User: What surface does this nanobody cover on its target, a bacterial rhodanese-related sulfurtransferase?

Target: MDALQELQRWYRSQCDGDWEHGCGVEIGTLDNPGWRVSINLVDTDLAEQPFAEVQRLEHETDWIHCRVRDGKWEGHGGPFMLEEILRTFLAWAAQSQTV

Starting nanobody: QVQLVESGGGVVQPGRSLRLSCAASGSISSFDNLGWYRQAPGKQRELVASILVRNDKTNYADSVKGRFTISRDNSKNTMYLQMNSLKPEDTAVYYCYAMKLNEKGGEITGASSYWGQGTQVTVSS

A model of the two together, with the target as the first chain:
């Protein structure tokens, strides 16, 4: 499945009339070439789900760092890494759907 | 200004060993990733080995697994590549490499890379 389609489905599944008003998903660019992704986990299915920090820092254009901090899932990476950041989140989010 | 300087390259026969060193002008424990790349003539530069500073997790190219070992000595601000069982296909310029995640106010804003000038390793059959 396309990562954007999966993200949209996850986003819609968390919408309850309140959560989405707090900027639930934010995607932007970094000061040097790259991407950031911030996803609000408070009051979602993922609020209590542990996340093992992901760190692959091989090259200035092929780096990725993902963590959970302060109730948010945070992904950062080089200019070609946006899809990989999103797939890292979505793979982790899919673990909670076994309920 | 961080500077990385490689040493230990040279010409050796197949099956022999070399140890490369990379000395840093600053503390190597301040980086987030350390590693070695190589570039053979007419080829793209490729990762050989890396080590994450946070947990010492290593990564090796398939072509060198079991033969090469990356290590570091924080007290000497030096990292090493031990290269055993050298083959002609290991002939390349070897570069030491470091990466640091840039932060401002606790937020990641990017990454900075640092490269040595390279040391030649030639394995002559």
């Amino acid at each position: 499945m396309d990562a954007l389609q999966e993200l949209q489905r996850w986003y819609r599944s968390q919408c309850d009339g309140d959560w989405e008003h707090g900027c639930g998903v934010e995607i932007g660019t970094l000061d040097n070439p790259g991407w950031r992704v911030s996803i609000n986990l408070v009051d979602t299915d993922l609020a209590e789900q542990p996340f093992a920090e992901v760190q692959r820092l091989e090259h200035e254009t092929d780096w990725i760092h993902c963590r959970v901090r302060d109730g948010k899932w945070e992904g950062h990476g080089g200019p070609f890494m946006l899809e990989e950041i999103l797939r890292t989140f979505l793979a982790w989010a899919a673990q909670s759907q076994t309920v | 200004q961080v500077q990385l300087v490689e040493s230990g390259g040279g010409v050796v026969q197949p099956g022999r060993s070399l140890r490369l060193s990379c000395a840093a002008s600053g503390s190597i424990s301040s980086f987030d990733n350390l590693g070695w790349y190589r570039q053979a003539p007419g080829k793209q530069r490729e990762l050989v080995a890396s080590i994450l500073v946070r947990n010492d997790k290593t990564n090796y190219a398939d072509s060198v697994k079991g033969r090469f070992t990356i290590s570091r000595d924080n007290s000497k601000n030096t990292m090493y590549l031990q290269m055993n069982s050298l083959k002609p296909e290991d002939t390349a310029v070897y570069y030491c490499y470091a990466m640091k995640l840039n932060e401002k106010g606790g937020e990641i804003t990017g990454a900075s890379s640092y490269w040595g000038q390279g040391t030649q390793v030639t394995v002559s059959s």

Model: It covers a patch of strands and loops where the target's L57 and W63 lie among polar and charged residues, including Q55, E58, E60, H65, R69 and H76. Numbering runs sequentially along each chain, without an antibody scheme. All structures and outcomes here are computed rather than measured, with each effect coming from a comparison of predicted interfaces. The baseline is the best design so far.

User: What does N to G at position 102 do?

Model: The mutant is predicted to bind more weakly, so N102 stays. This CDR3 residue makes no consistent contact with the target, yet with glycine the binder cannot be placed reliably. Contacts don't explain this, though glycine may make the loop too flexible.

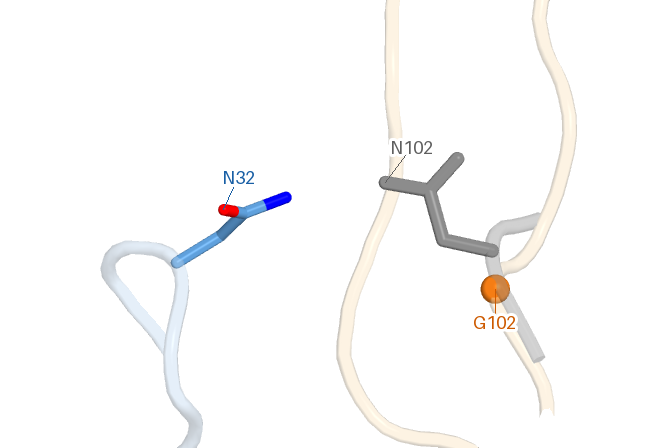
N to G at position 102 near target N32, with the old side chain in gray, the new residue in orange and the target in blue. These views use one predicted model apiece and draw its polar contacts as dashes; the text goes by what most predictions agree on, which may be fewer bonds.

User: And R to S at position 54?

Model: The modelled interaction gets stronger, and S54 joins the baseline. In CDR2, arginine only grazes target E53 and Q55, whereas serine hydrogen-bonds to Q55. Binder T109 also gains a backbone hydrogen bond with target N32. A short polar group seems better placed to meet Q55 than a long charged one.

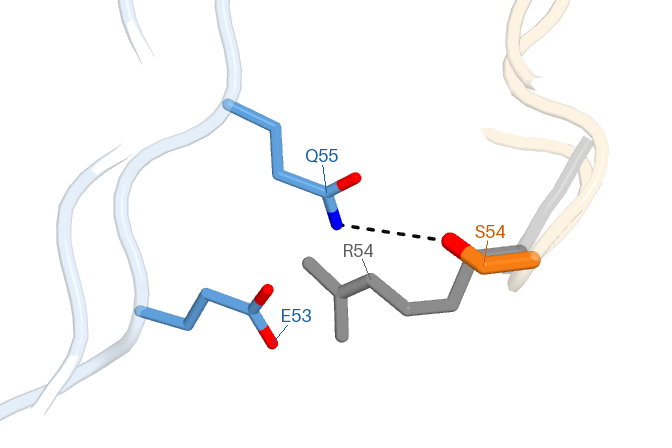
R to S at position 54, with target E53 and Q55.

User: How about S to Y at position 50?

Model: It comes out behind in the prediction. The CDR2 serine hydrogen-bonds to target E58, while tyrosine merely rests against it, and binder N59 loses its own bond to E58. The ring probably crowds a carboxylate that is better served by hydrogen bonds.

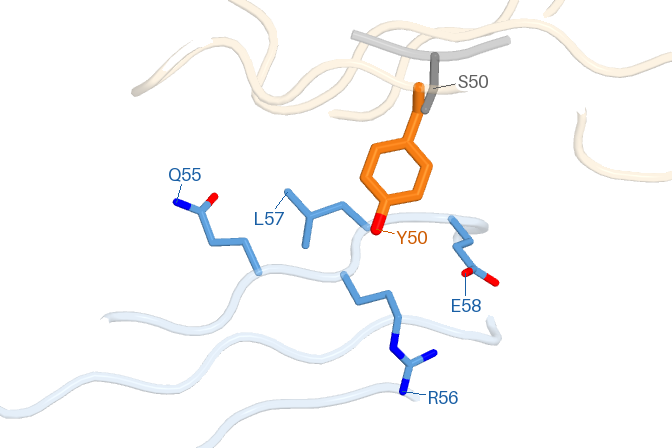
S to Y at position 50, beside target Q55, L57 and E58.

User: What happens with L to Y at position 101?

Model: Predicted binding is much weaker. This CDR3 leucine nestles against target L57, W63 and H65, and with tyrosine no dependable binding arrangement emerges. A larger, more rigid side chain may not fit that largely nonpolar patch.

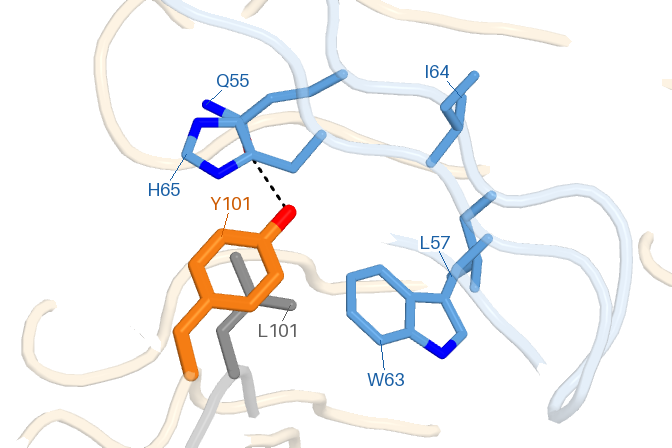
L to Y at position 101, with target L57, W63 and H65.

User: What about N to G at position 33?

Model: This mutant is predicted to bind more tightly and becomes the baseline. The CDR1 asparagine lies against target L57 and hydrogen-bonds to its backbone, while glycine hardly reaches it. Elsewhere, binder S50 settles against target E58 and the G106 backbone bonds to target R67, although I108 leaves target W63 and T109 loses its bond to target N32. Removing the side chain may let the surrounding interface seat better.

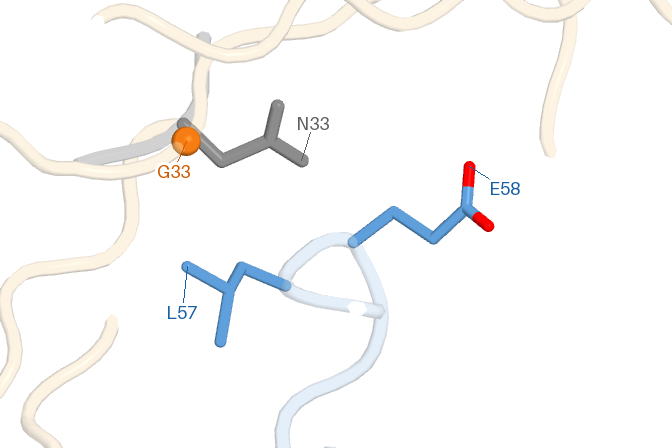
N to G at position 33, near target L57 and E58.

User: How does M to L at position 99 fare?

Model: It falls far behind in the prediction. Methionine in CDR3 reaches target L57, E60 and W63, but leucine keeps only W63, and the binder shifts. New contacts appear, including a salt bridge from binder D32 to target R67, while Y37, L47 and S50 all lose interactions with target E58. Methionine's flexible, unbranched shape seems to matter as well as its hydrophobicity.

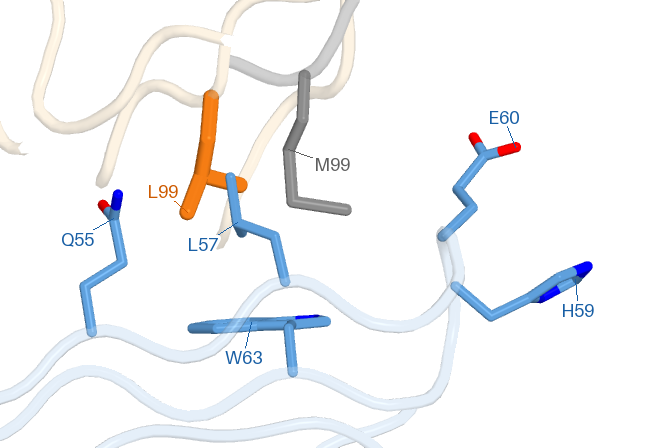
M to L at position 99, among target L57, H59, E60 and W63.

User: And S to N at position 50?

Model: The modelled interaction gets weaker. Serine both touches and hydrogen-bonds to target E58, whereas asparagine bonds to the backbone of target L57. Binder I108 regains target W63, but Y97 loses its bond to the target's E60 backbone. Being polar is apparently not enough without serine's fit to E58.

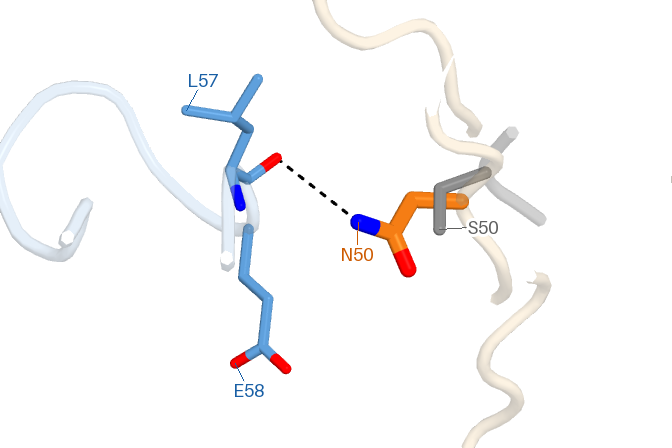
S to N at position 50, with target L57 and E58.

User: What comes of D to N at position 32?

Model: It comes out ahead in the prediction and is carried forward. Either CDR1 side chain only brushes target L57. The backbone of binder I108 gains a hydrogen bond to target H76, while T109 and S113 lose bonds to target D31 and E60, respectively. Local contacts offer no clear explanation, but shedding a negative charge may help against this acidic surface.

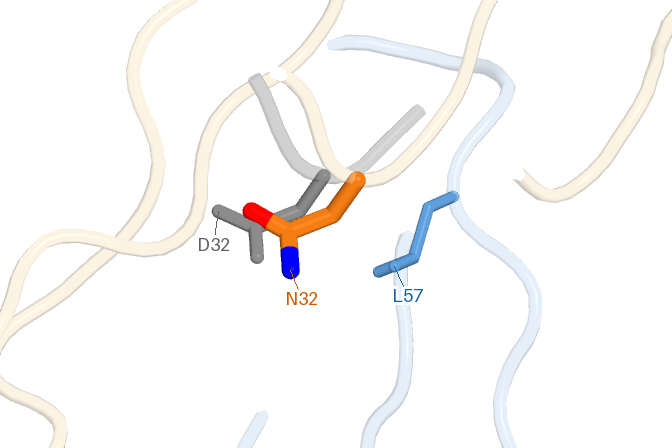
D to N at binder position 32, beside target L57.

User: What about K to R at position 104?

Model: Predicted binding is about the same, so the baseline keeps K104. Neither residue holds a lasting target contact from this CDR3 position, and the substitution preserves the charge.

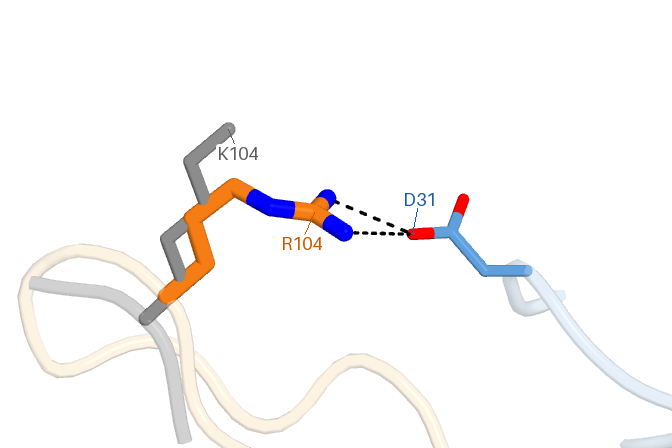
K to R at position 104, near target D31.

User: And L to G at position 101?

Model: This mutant is predicted to bind far more weakly. Glycine removes the side chain that meets target L57, W63 and H65, and the binder's placement becomes uncertain. Together with the tyrosine result, this suggests that the patch needs filling by something of leucine's size.

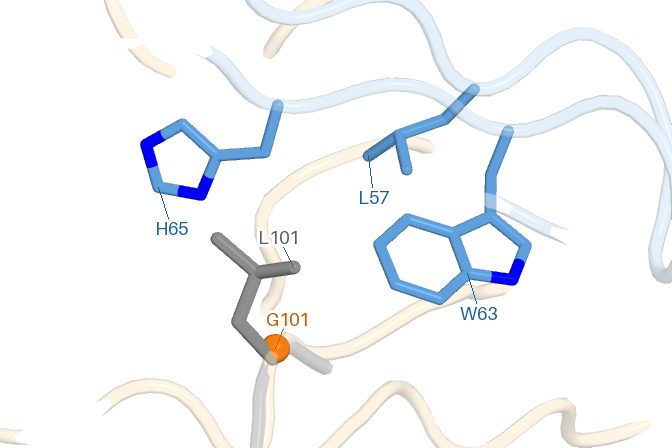
L to G at position 101, with target L57, W63 and H65.

User: What does I to Q at position 108 do?

Model: It weakens the modelled interaction. The CDR3 isoleucine lies across target H65, R67 and H76, with its backbone bonded to H76. Glutamine still touches both histidines and hydrogen-bonds to H65, but gives up the R67 contact and the H76 bond. Binder G106 also loses its bond to R67, though S113 regains one to target E60. A branched nonpolar side chain seems to suit these strands better.

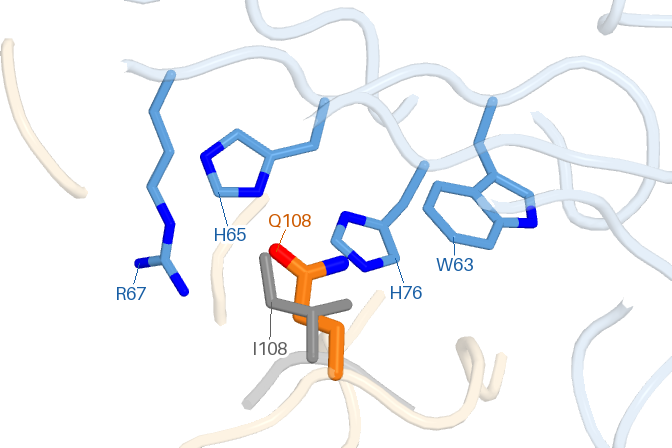
I to Q at position 108, with target W63, H65, R67 and H76.

User: How about L to W at position 101?

Model: The prediction puts it far behind the baseline. Tryptophan retains leucine's contacts with target L57, W63 and H65 and adds a hydrogen bond to Q55, while binder M99 and E107 gain contacts too. However, binder L47 and S50 no longer rest against target E58, and L52 leaves L57. The bulky ring probably fits only at its neighbors' expense.

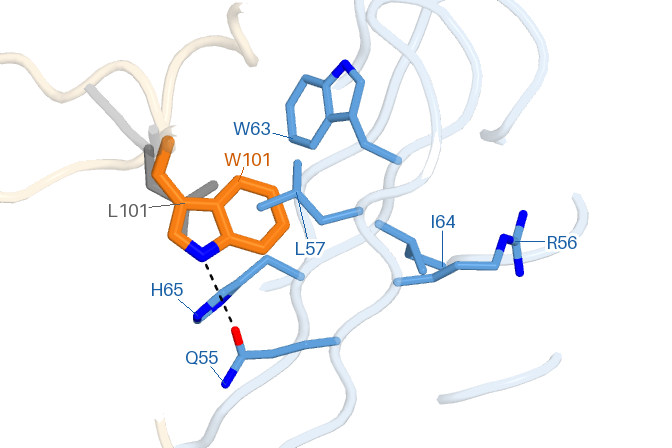
L to W at position 101, among target Q55, L57, W63 and H65.

User: And S to T at position 112?

Model: The modelled interaction is essentially unchanged, and S112 stays. Neither CDR3 residue engages the target consistently. Binder W115 gains a hydrogen bond to target E60, and M99 loses contact with target H59.

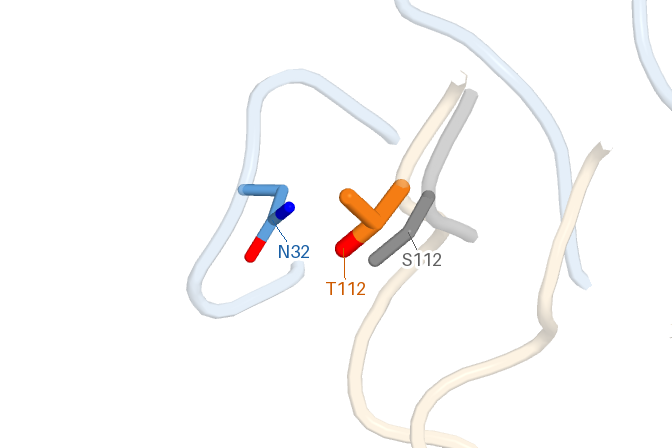
S to T at position 112, near target N32.

User: What happens with N to Y at position 59?

Model: The mutant is expected to bind more weakly. The CDR2 asparagine hydrogen-bonds to target E58, but tyrosine finds no stable partner, and binder S50 loses its E58 bond as well. New contacts from binder S113 and W115 to target E60 apparently do not compensate.

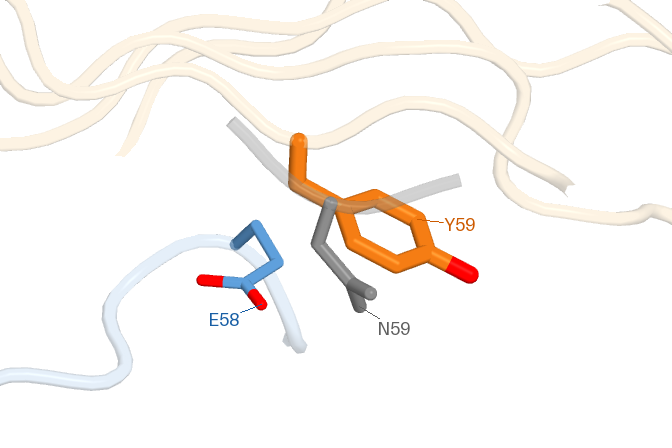
N to Y at binder position 59, with target E58.

User: What about G to R at position 33?

Model: The modelled interaction gets much weaker. Where glycine skims target L57, arginine presses against it and bonds to its backbone, much as the original asparagine does. Binder T109 regains its bond to target N32, but L47 and S50 lose their hold on target E58. A side chain here may obstruct the close approach to E58.

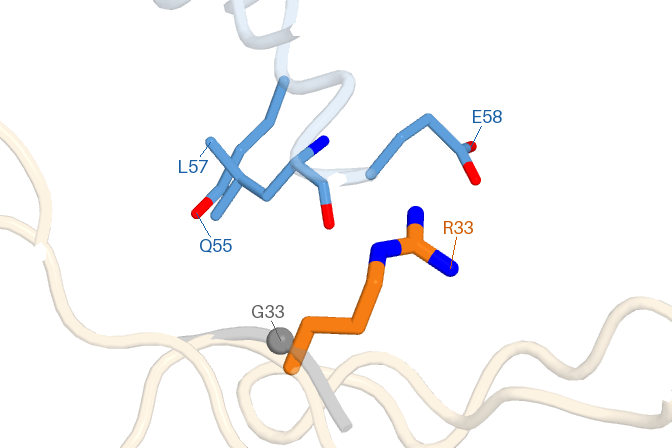
G to R at position 33, beside target Q55, L57 and E58.

User: And K to G at position 57?

Model: It comes out about level in the prediction, so binder K57 remains. Neither lysine nor glycine maintains a target contact from this CDR2 position, which suggests that the side chain adds little to the interface.

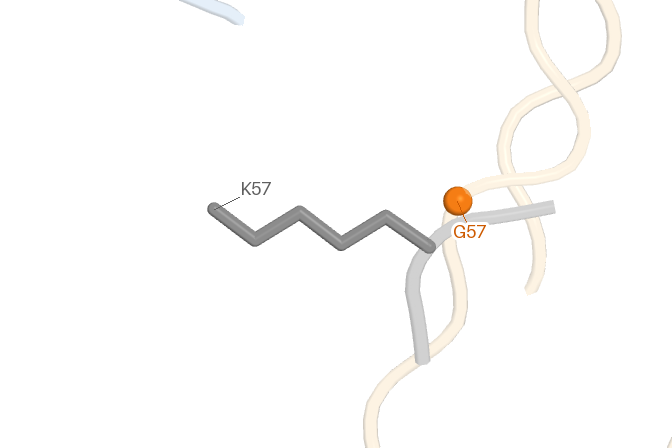
K to G at binder position 57, with no target residue close enough to draw.

User: How does A to S at position 111 fare?

Model: Predicted binding hardly changes, and the baseline keeps alanine. Both CDR3 residues sit against target W63 and bond through their backbone to target N32. Serine adds a hydrogen bond to W63, binder S113 and W115 gain contacts with target E60, and M99 leaves target H59. The new bond may only repay the cost of taking a hydroxyl out of water.

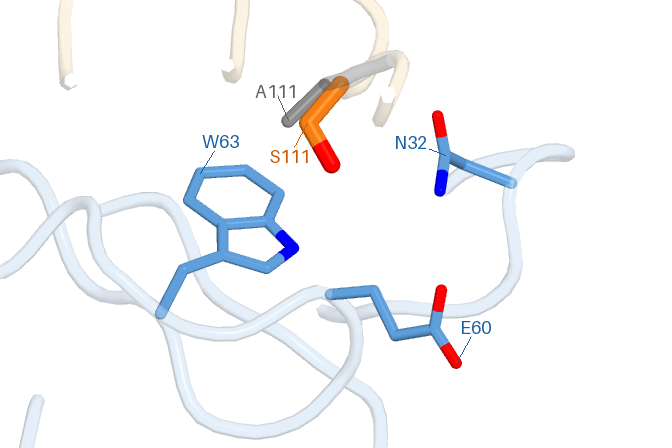
A to S at position 111, with target N32, E60 and W63.

User: What does S to K at position 50 do?

Model: The mutant is predicted to bind much more weakly. Lysine replaces serine's hydrogen bond and close contact with a salt bridge to target E58. Binder I108 and S113 gain contacts, but L47 and N59 lose E58, and Y97 loses its bond to the target's E60 backbone. Like tyrosine and asparagine, lysine is probably too large here, despite its complementary charge.

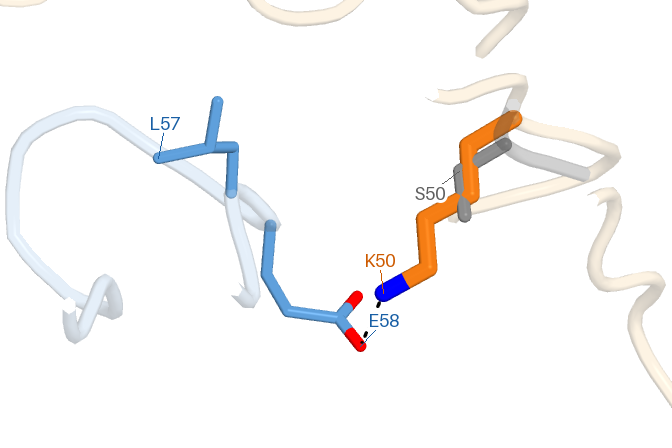
S to K at position 50, with target L57 and E58.

User: Which design is best overall?

Model: It combines R to S at position 54, N to G at position 33 and D to N at position 32. It comes out far ahead of the starting nanobody in the prediction, with moderate confidence in the modelled interface.

Best design: QVQLVESGGGVVQPGRSLRLSCAASGSISSFNGLGWYRQAPGKQRELVASILVSNDKTNYADSVKGRFTISRDNSKNTMYLQMNSLKPEDTAVYYCYAMKLNEKGGEITGASSYWGQGTQVTVSS

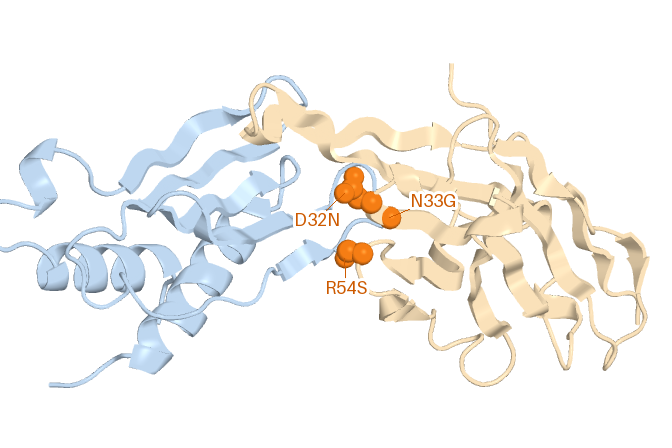
The whole complex, with the target in pale blue, the binder in pale orange and the side chains that differ from the start as orange spheres.

User: What does this target want from a binder?

Model: The predictions favor well-fitted nonpolar side chains in CDR3: flexible M99 and medium-sized L101 over target L57 and W63, and I108 across target H65, R67 and H76. They also favor compact hydrogen-bond donors in CDR2, with S54 meeting target Q55 and both S50 and N59 holding target E58, which framework residues Y37 and L47 also contact. In CDR1, they prefer glycine at 33 and neutral asparagine at 32. Binder positions 57, 104, 111 and 112 tolerate the substitutions tried without clear gain.

They disfavor added bulk at binder positions 33, 50 and 59, aromatic rings at 101, glycine at 101 or 102, leucine at 99 and glutamine at 108. Above all, they argue against gaining a hydrogen bond or salt bridge at the cost of the contacts around target E58.